Mutating a nanobody against a mannose-specific lectin

The target is a mannose-specific lectin from the Amaryllidoideae, or possibly one domain of it.

Target sequence: DNILYSGETLSPGEFLNNGRYVFIMQEDCNLVLYDVDKPIWATNTGGLDRRCHLSMQSDGNLVVYSPRNNPIWASNTGGENGNYVCVLQKDRNVVIYGTARWATGTNIH

Starting nanobody: QVQLVETGGGLVQPGGSLRLSCTASGFTLKDYENTWYRQAPGKQRELVAVITRREGRANYTDSVRGRFTISRDNTKNMVYLQMNSLKPEDTAVYYCNVLGDSSWGQGTQVTVSS

Co-folded model of the target and the binder:
């Protein structure tokens, strides 16, 4: 899976992947983007706590939380409440998208 | 003297099963996240499964979830990949490693063909 939807989390050891790319919430609380075995990007939060989780929030903020829900790192992109997706793309980028362009309008409630 | 050796590959028919083994020497597997990767001909190496250190929680790519099981035997210092309901698209060389390590073994070939 390469998409984390708003309201979803990555638990310790869980990841998004797209081919050779892996975006993993490590048990040491580091959030790391790997190209196979090479770390390309990280929050550099390893060792600050253990067993953190990554939350794609409905306010558009992507946040690493400690087990006690203290924020350890954030994208600082919080704003209007809405539907957001965090996408690990084929070009190796990780991007948060939020704006709908079109819908069938067929959602149920 | 740090080494990971993959074994257990082979030729199987679709729907068959194989169990891959990864033997570690020179270090203790439970102290690290352990991984299985695979590389199909002409394709990039990709992650298949991860087992966390100590507690041993397993995580999988969607294409194998429900069919493959990663496990660790800390007494034998080994990691396994049980592969059930095999499909032709599972054909690849499979590698075990620890997360973030750049030293790769020879791997073990899995071929799923009717």
């Amino acid at each position: 899976d390469n998409i984390l939807y708003s309201g979803e989390t990555l638990s310790p050891g869980e990841f998004l992947n797209n081919g050779r790319y892996v975006f993993i919430m490590q048990e040491d609380c580091n959030l790391v983007l790997y190209d196979v075995d090479k770390p390309i990007w990280a929050t550099n939060t390893g060792g600050l706590d253990r067993r953190c989780h990554l939350s794609m929030q409905s306010d558009g903020n992507l946040v690493v939380y400690s087990p006690r829900n203290n924020p350890i790192w954030a994208s600082n992109t919080g704003g209007e409440n809405g539907n957001y997706v965090c996408v690990l793309q084929k070009d190796r980028n990780v991007v948060i998208y939020g704006t709908a362009r079109w819908a069938t309008g067929t959602n149920i409630h | 003297q740090v080494q990971l050796v993959e074994t257990g590959g082979g030729l199987v028919q679709p729907g068959g099963s194989l169990r891959l083994s990864c033997t570690a020497s020179g270090f203790t597997l439970k102290d690290y996240e352990n991984t299985w990767y695979r590389q199909a001909p002409g394709k990039q190496r990709e992650l298949v499964a991860v087992i966390t250190r100590r507690e041993g929680r397993a995580n999988y790519t969607d294409s194998v979830r429900g069919r493959f099981t990663i496990s660790r035997d800390n007494t034998k210092n080994m990691v396994y990949l049980q592969m059930n309901s095999l499909k032709p698209e599972d054909t690849a060389v499979y590698y075990c490693n620890v997360l973030g390590d750049s030293s790769w073994g020879q791997g073990t070939q899995v071929t799923v063909s009717s």

The site on the target combines a strand surface, including F15, V22, I24, Q26 and Y34, with loops bearing V36, the acidic E27 and D37, and the basic R50 and R51. Residues are numbered sequentially along each chain, without an antibody numbering scheme. All structures and effects on binding described here are computed, not measured in a laboratory.

1. There is reason to expect that mutating E to D at position 33, in CDR1, makes binding stronger. Binder E33 lies close to the like charge of target E27, whereas the shorter aspartate only grazes Q26 and E27, which may ease repulsion. Binder R53 also comes to rest against target E27, and binder W104 gains a hydrogen bond to target D37. The mutation is kept.

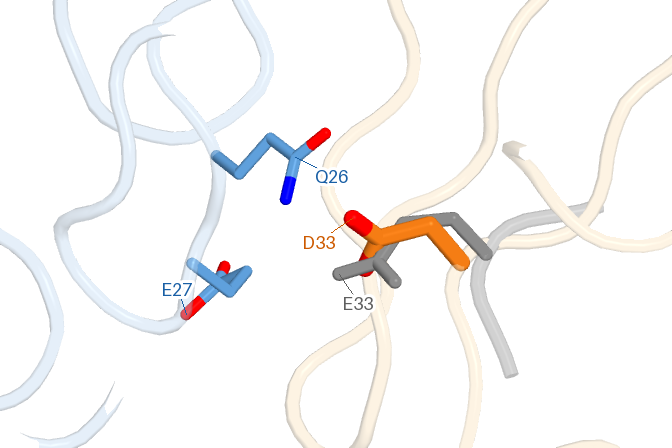
E to D at position 33 beside target Q26 and E27, with the old side chain gray, the new one orange and target residues blue. The close-ups each come from a single predicted structure, whose polar contacts are dashed; only those that persist from model to model count as bonds in the text.

2. After V to Y at position 50 and G to P at position 100, the binder is predicted to lose much affinity relative to the best design so far. In CDR2, V50 sits against target F15; in CDR3, G100 skims target Y34 and D37. The candidate has no reliable pose. Tyrosine may crowd the interface, or proline may strain the loop.

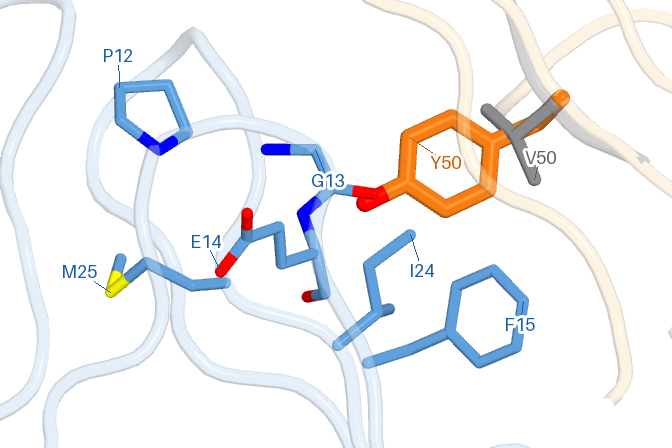
V to Y at position 50, overlaid on the earlier pose, near target F15 and I24.

3. Introducing K to E at position 30, in CDR1, is predicted to lower binding sharply. The lysine has no consistent contact with the target, so the contacts do not explain why this charge reversal leaves the binding pose uncertain.

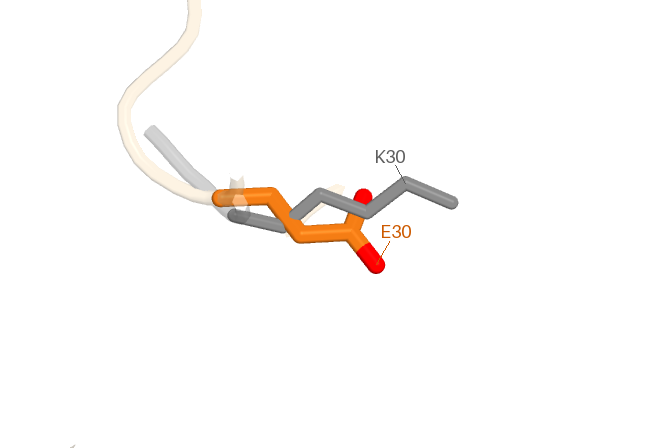
K to E at position 30, with no target residue near enough to draw.

4. There is reason to expect that L to N at position 99 with G to R at position 100 makes binding much weaker. In CDR3, L99 nestles against target I24, Q26 and Y34, and G100 makes only slight contact. No dependable pose emerges. Losing the nonpolar leucine or adding a bulky arginine could be responsible.

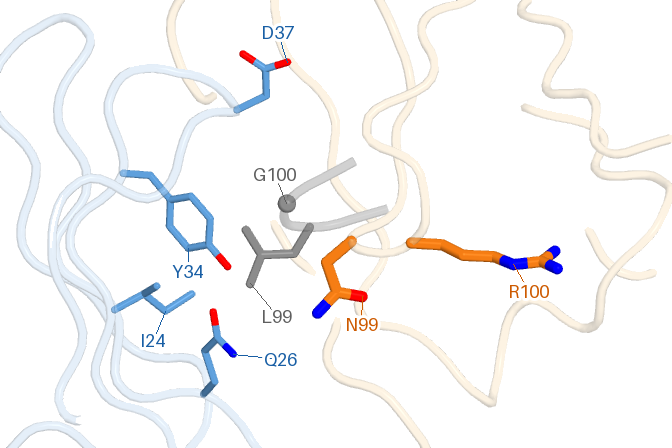
L to N at 99 and G to R at 100, overlaid on the earlier pose, near target I24, Q26, Y34 and D37.

5. After T to N at position 52 and R to Y at position 57, both in CDR2, predicted affinity falls steeply. Binder T52 both hydrogen-bonds to and rests against target E27, while binder R57 lies near target R51. Removing that pairing of positive charges might seem helpful, yet the candidate cannot be placed with confidence.

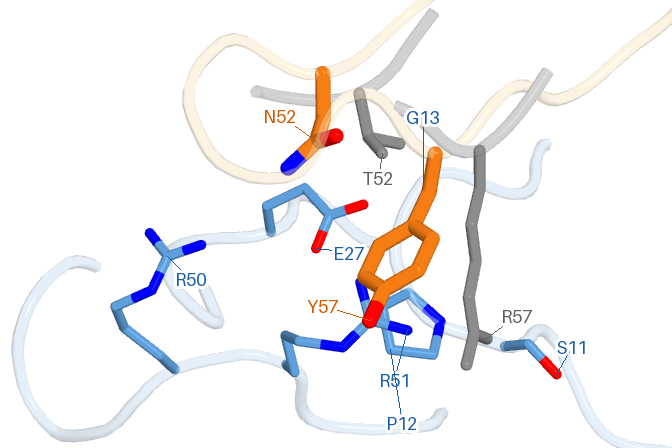
T to N at 52 and R to Y at 57, near target P12, E27 and R51.

6. Introducing R to N at position 53 and G to P at position 100 is expected to lower binding greatly. The binder gives up an arginine lying against target E27 and a flexible glycine, and its pose becomes doubtful. The proline is shared with candidate 2, which makes it a suspect, though neither candidate isolates it.

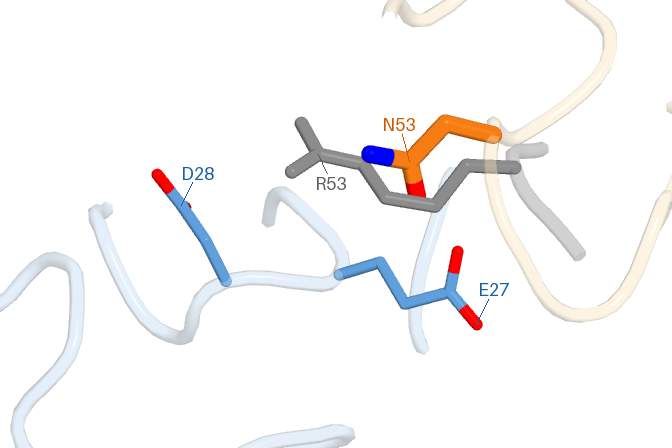
R to N at position 53, near target E27 and D28.

7. There is reason to expect that D to E at position 101 with S to E at position 102 makes binding far weaker. Both original CDR3 residues just brush target D37. The new pose is unreliable, but two long acidic side chains could plausibly be repelled by that aspartate.

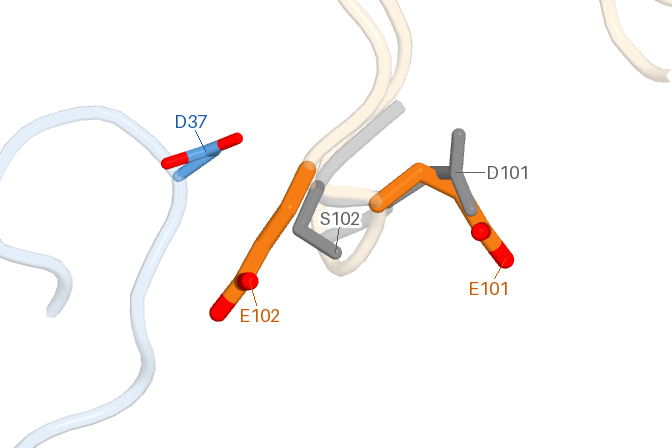
D to E at 101 and S to E at 102, near target D37.

8. After R to S at position 53 and R to Y at position 54, the binder shows a predicted gain in affinity over the best design so far. Previously, R53 leans on target E27 and R54 faces the like charge of target R50. Now binder S53, Y54 and E55 form backbone hydrogen bonds with target E27, and Y54 lies against target R50 and R51. Replacing repulsion with aromatic packing probably helps, although binder D33 now sits close to the negative E27 and neither mutation is tested alone. Both are carried forward.

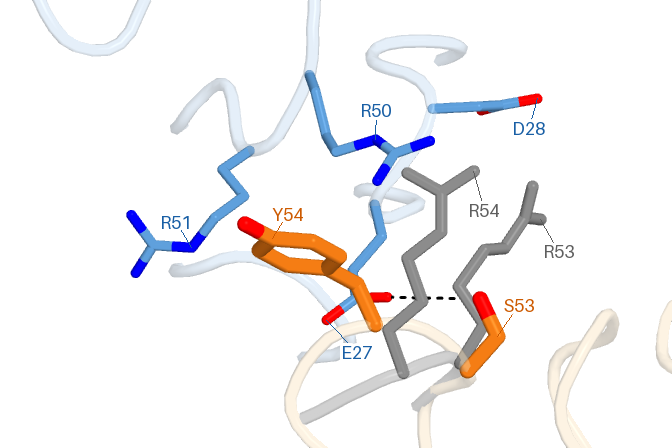
R to S at 53 and R to Y at 54, near target E27, R50 and R51.

9. Introducing L to N at position 99 by itself is predicted to lower binding severely. In the best design so far, the leucine presses against target Q26 and Y34; with asparagine there is no trustworthy pose. A smaller, polar side chain is presumably a poor partner for the tyrosine ring.

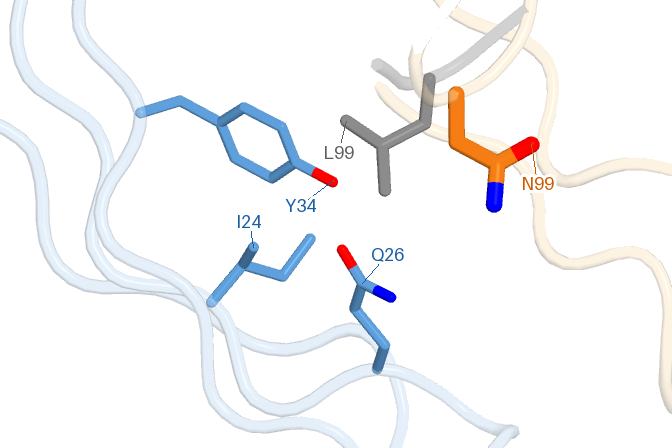
L to N at position 99, overlaid on the earlier pose, near target I24, Q26 and Y34.

10. There is reason to expect that T to Y at position 52 with R to W at position 57 makes binding much weaker. Large rings replace the threonine bonded to target E27 and the arginine near target R51. The pose is unresolved, perhaps because CDR2 lacks room for them.

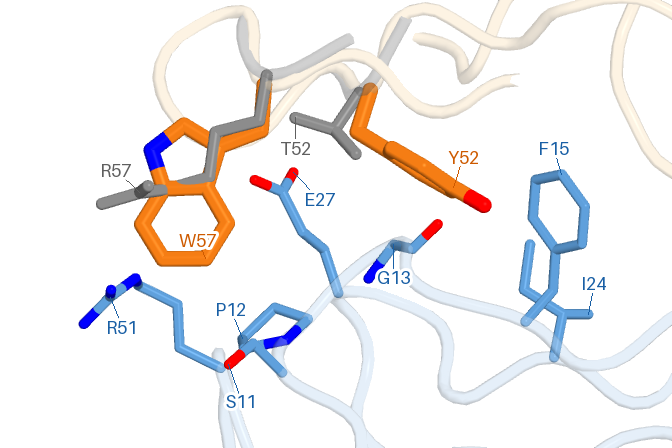
T to Y at 52 and R to W at 57, overlaid on the earlier pose, near target F15, E27 and R51.

11. After T to I at position 52 and S to Q at position 53, the binder suffers a large predicted loss in affinity. Both original residues hydrogen-bond with target E27, and the candidate finds no convincing pose. Isoleucine branches like threonine but lacks its hydroxyl, while glutamine is longer than serine; either difference could matter.

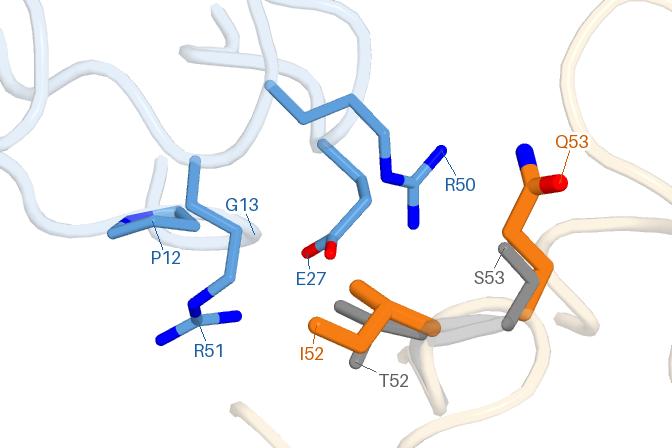
T to I at 52 and S to Q at 53, near target E27, R50 and R51.

12. Introducing T to Y at position 52 alone is expected to lower binding drastically, again leaving the pose in doubt. Tyrosine retains a hydroxyl but holds it much farther from the backbone. The contact with target E27 therefore seems to depend on threonine's compact shape and short reach.

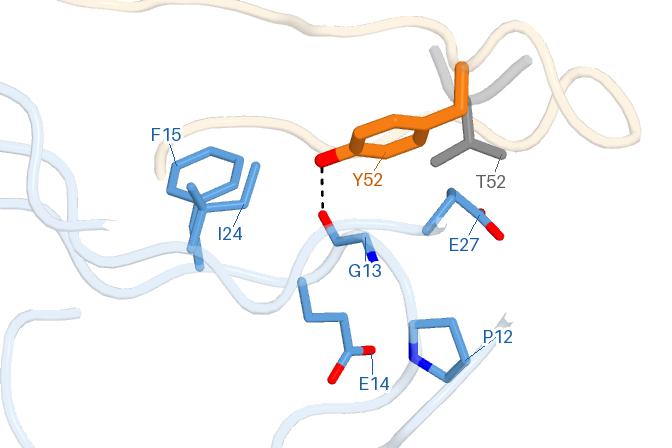
T to Y at position 52, near target G13, F15 and E27.

13. There is reason to expect that Y to W at position 54 with L to E at position 99 makes binding far weaker. Binder Y54 contacts target E27, R50 and R51, and L99 contacts target Q26 and Y34. The candidate has no settled pose. A charge in place of leucine may be enough to explain this, so tryptophan cannot be judged.

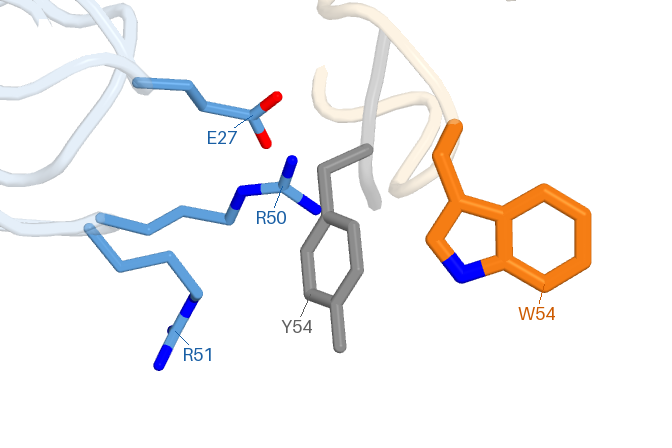
Y to W at position 54, overlaid on the earlier pose, near target E27, R50 and R51.

14. After E to W at position 55 and S to Y at position 102, computed affinity drops far below that of the best design so far. Binder E55, though near the like charge of target E27, forms a salt bridge with target R51 that tryptophan cannot make. S102 scarcely meets target D37. With two mutations and an uncertain pose, the salt bridge is only a possible explanation.

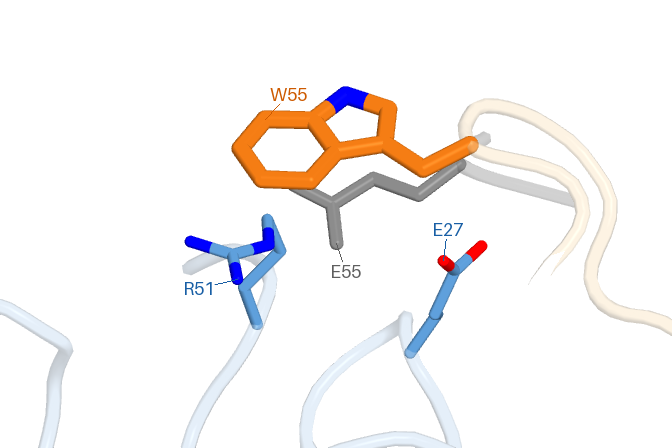
E to W at position 55, overlaid on the earlier pose, near target E27 and R51.

15. Introducing L to F at position 99 is predicted to lower binding heavily. Phenylalanine is also hydrophobic, yet no credible pose results. Leucine's fit against target Q26 and Y34 apparently depends on size and shape as well.

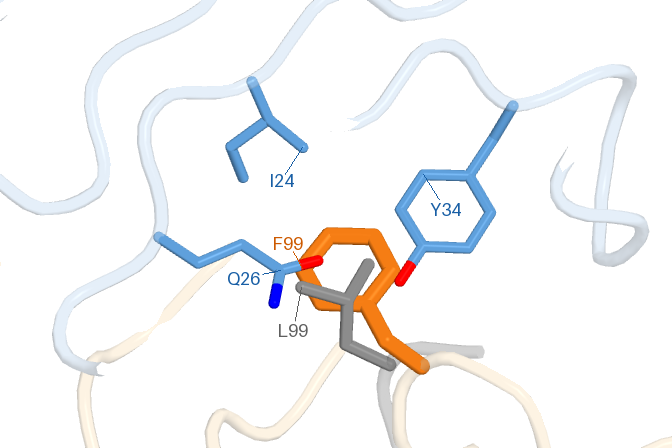
L to F at position 99, overlaid on the earlier pose, near target I24, Q26 and Y34.

16. There is reason to expect that Y to D at position 54 with R to K at position 57 makes binding much weaker. Aspartate might complement target R50 and R51, but it removes the ring lying against them and brings another negative charge near target E27. Lysine preserves the positive charge near target R51. The pose is too uncertain to confirm any of these effects.

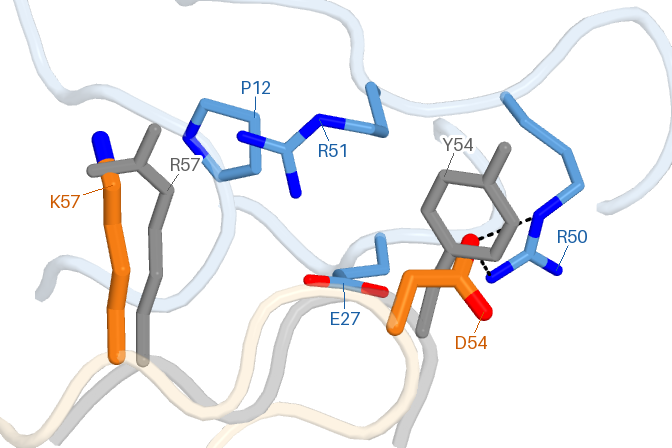
Y to D at 54 and R to K at 57, near target E27, R50 and R51.

17. After Y to H at position 32 and S to P at position 102, the binder shows a large predicted gain in affinity. CDR1 position 32 has no consistent target contact either way, and proline, like serine, only grazes target D37. In the framework, T61 loses contact with target N17, and D62 loses a hydrogen bond to the backbone of target D1. These contacts do not explain the gain, though proline may stiffen CDR3 in a useful shape. Both mutations are kept.

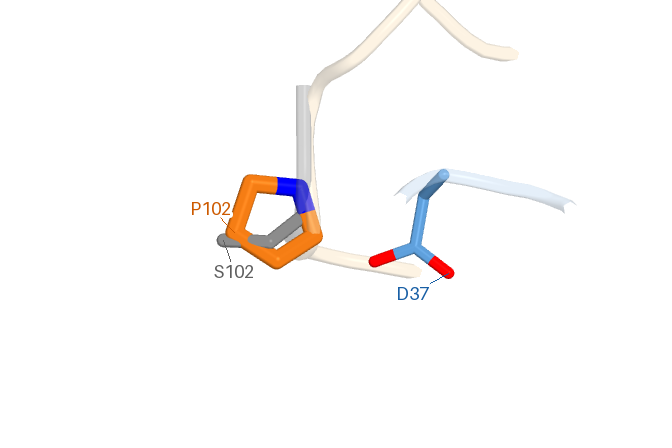
S to P at position 102, near target D37.

18. Introducing L to I at position 99 is expected to lower binding greatly. Leucine reaches target I24, Q26 and Y34, while isoleucine reaches only Y34, and a new hydrogen bond from binder S53 to target E27 does not compensate. Moving the branch nearer the backbone appears to spoil the fit.

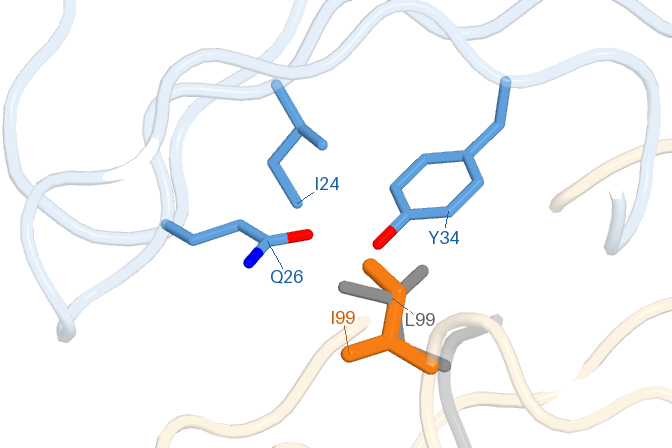
L to I at position 99, near target I24, Q26 and Y34.

19. There is reason to expect that T to N at position 52 with D to K at position 101 makes binding far weaker. Lysine could attract target D37, which the aspartate hardly reaches, but no firm pose is found. Disturbing threonine's hydrogen bond and packing with target E27 is a plausible cause, as in candidate 5, though it is not isolated.

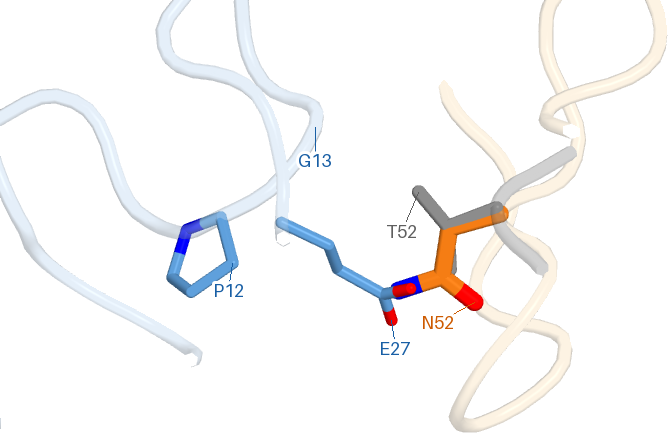
T to N at position 52, overlaid on the earlier pose, near target P12, G13 and E27.

The best design overall is candidate 17, carrying H32, D33, S53, Y54 and P102. It is predicted to bind far better than the starting nanobody, and its modelled interface is confident.

Final nanobody: QVQLVETGGGLVQPGGSLRLSCTASGFTLKDHDNTWYRQAPGKQRELVAVITSYEGRANYTDSVRGRFTISRDNTKNMVYLQMNSLKPEDTAVYYCNVLGDPSWGQGTQVTVSS

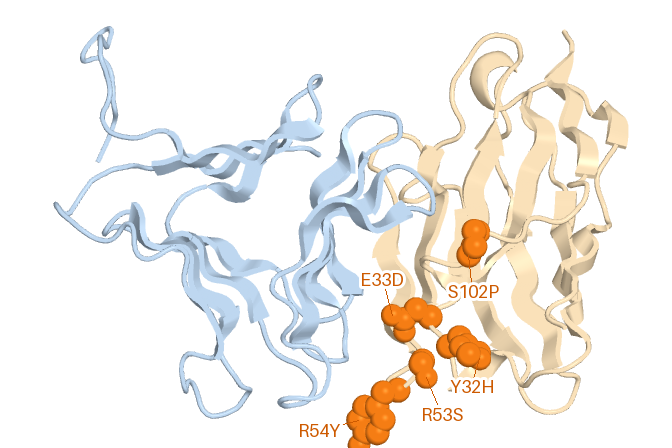
The final complex, with the target pale blue, the binder pale orange and side chains that differ from the start as orange spheres.

Against this target, the predictions favor leucine specifically at binder position 99, fitted to target I24, Q26 and Y34. In CDR2 they favor a compact threonine at 52 and backbone hydrogen bonds from 53 to 55 around target E27, with an aromatic Y54 against target R50 and R51 and an acidic E55 paired with R51. The shorter acid is preferred at binder position 33, and H32 and P102 are favored as a pair.

The rest of the modelled interface rests on binder L47, V50, N59 and T61 around target F15, and binder Y37, R45 and W104 against target V36; none of these is mutated alone. The predictions argue against polar, aromatic or differently branched replacements at 99, a bulky ring at 52 and glutamate at 30. Less certainly, because these come only in pairs of mutations, they discourage replacing G100 or placing glutamates near target D37.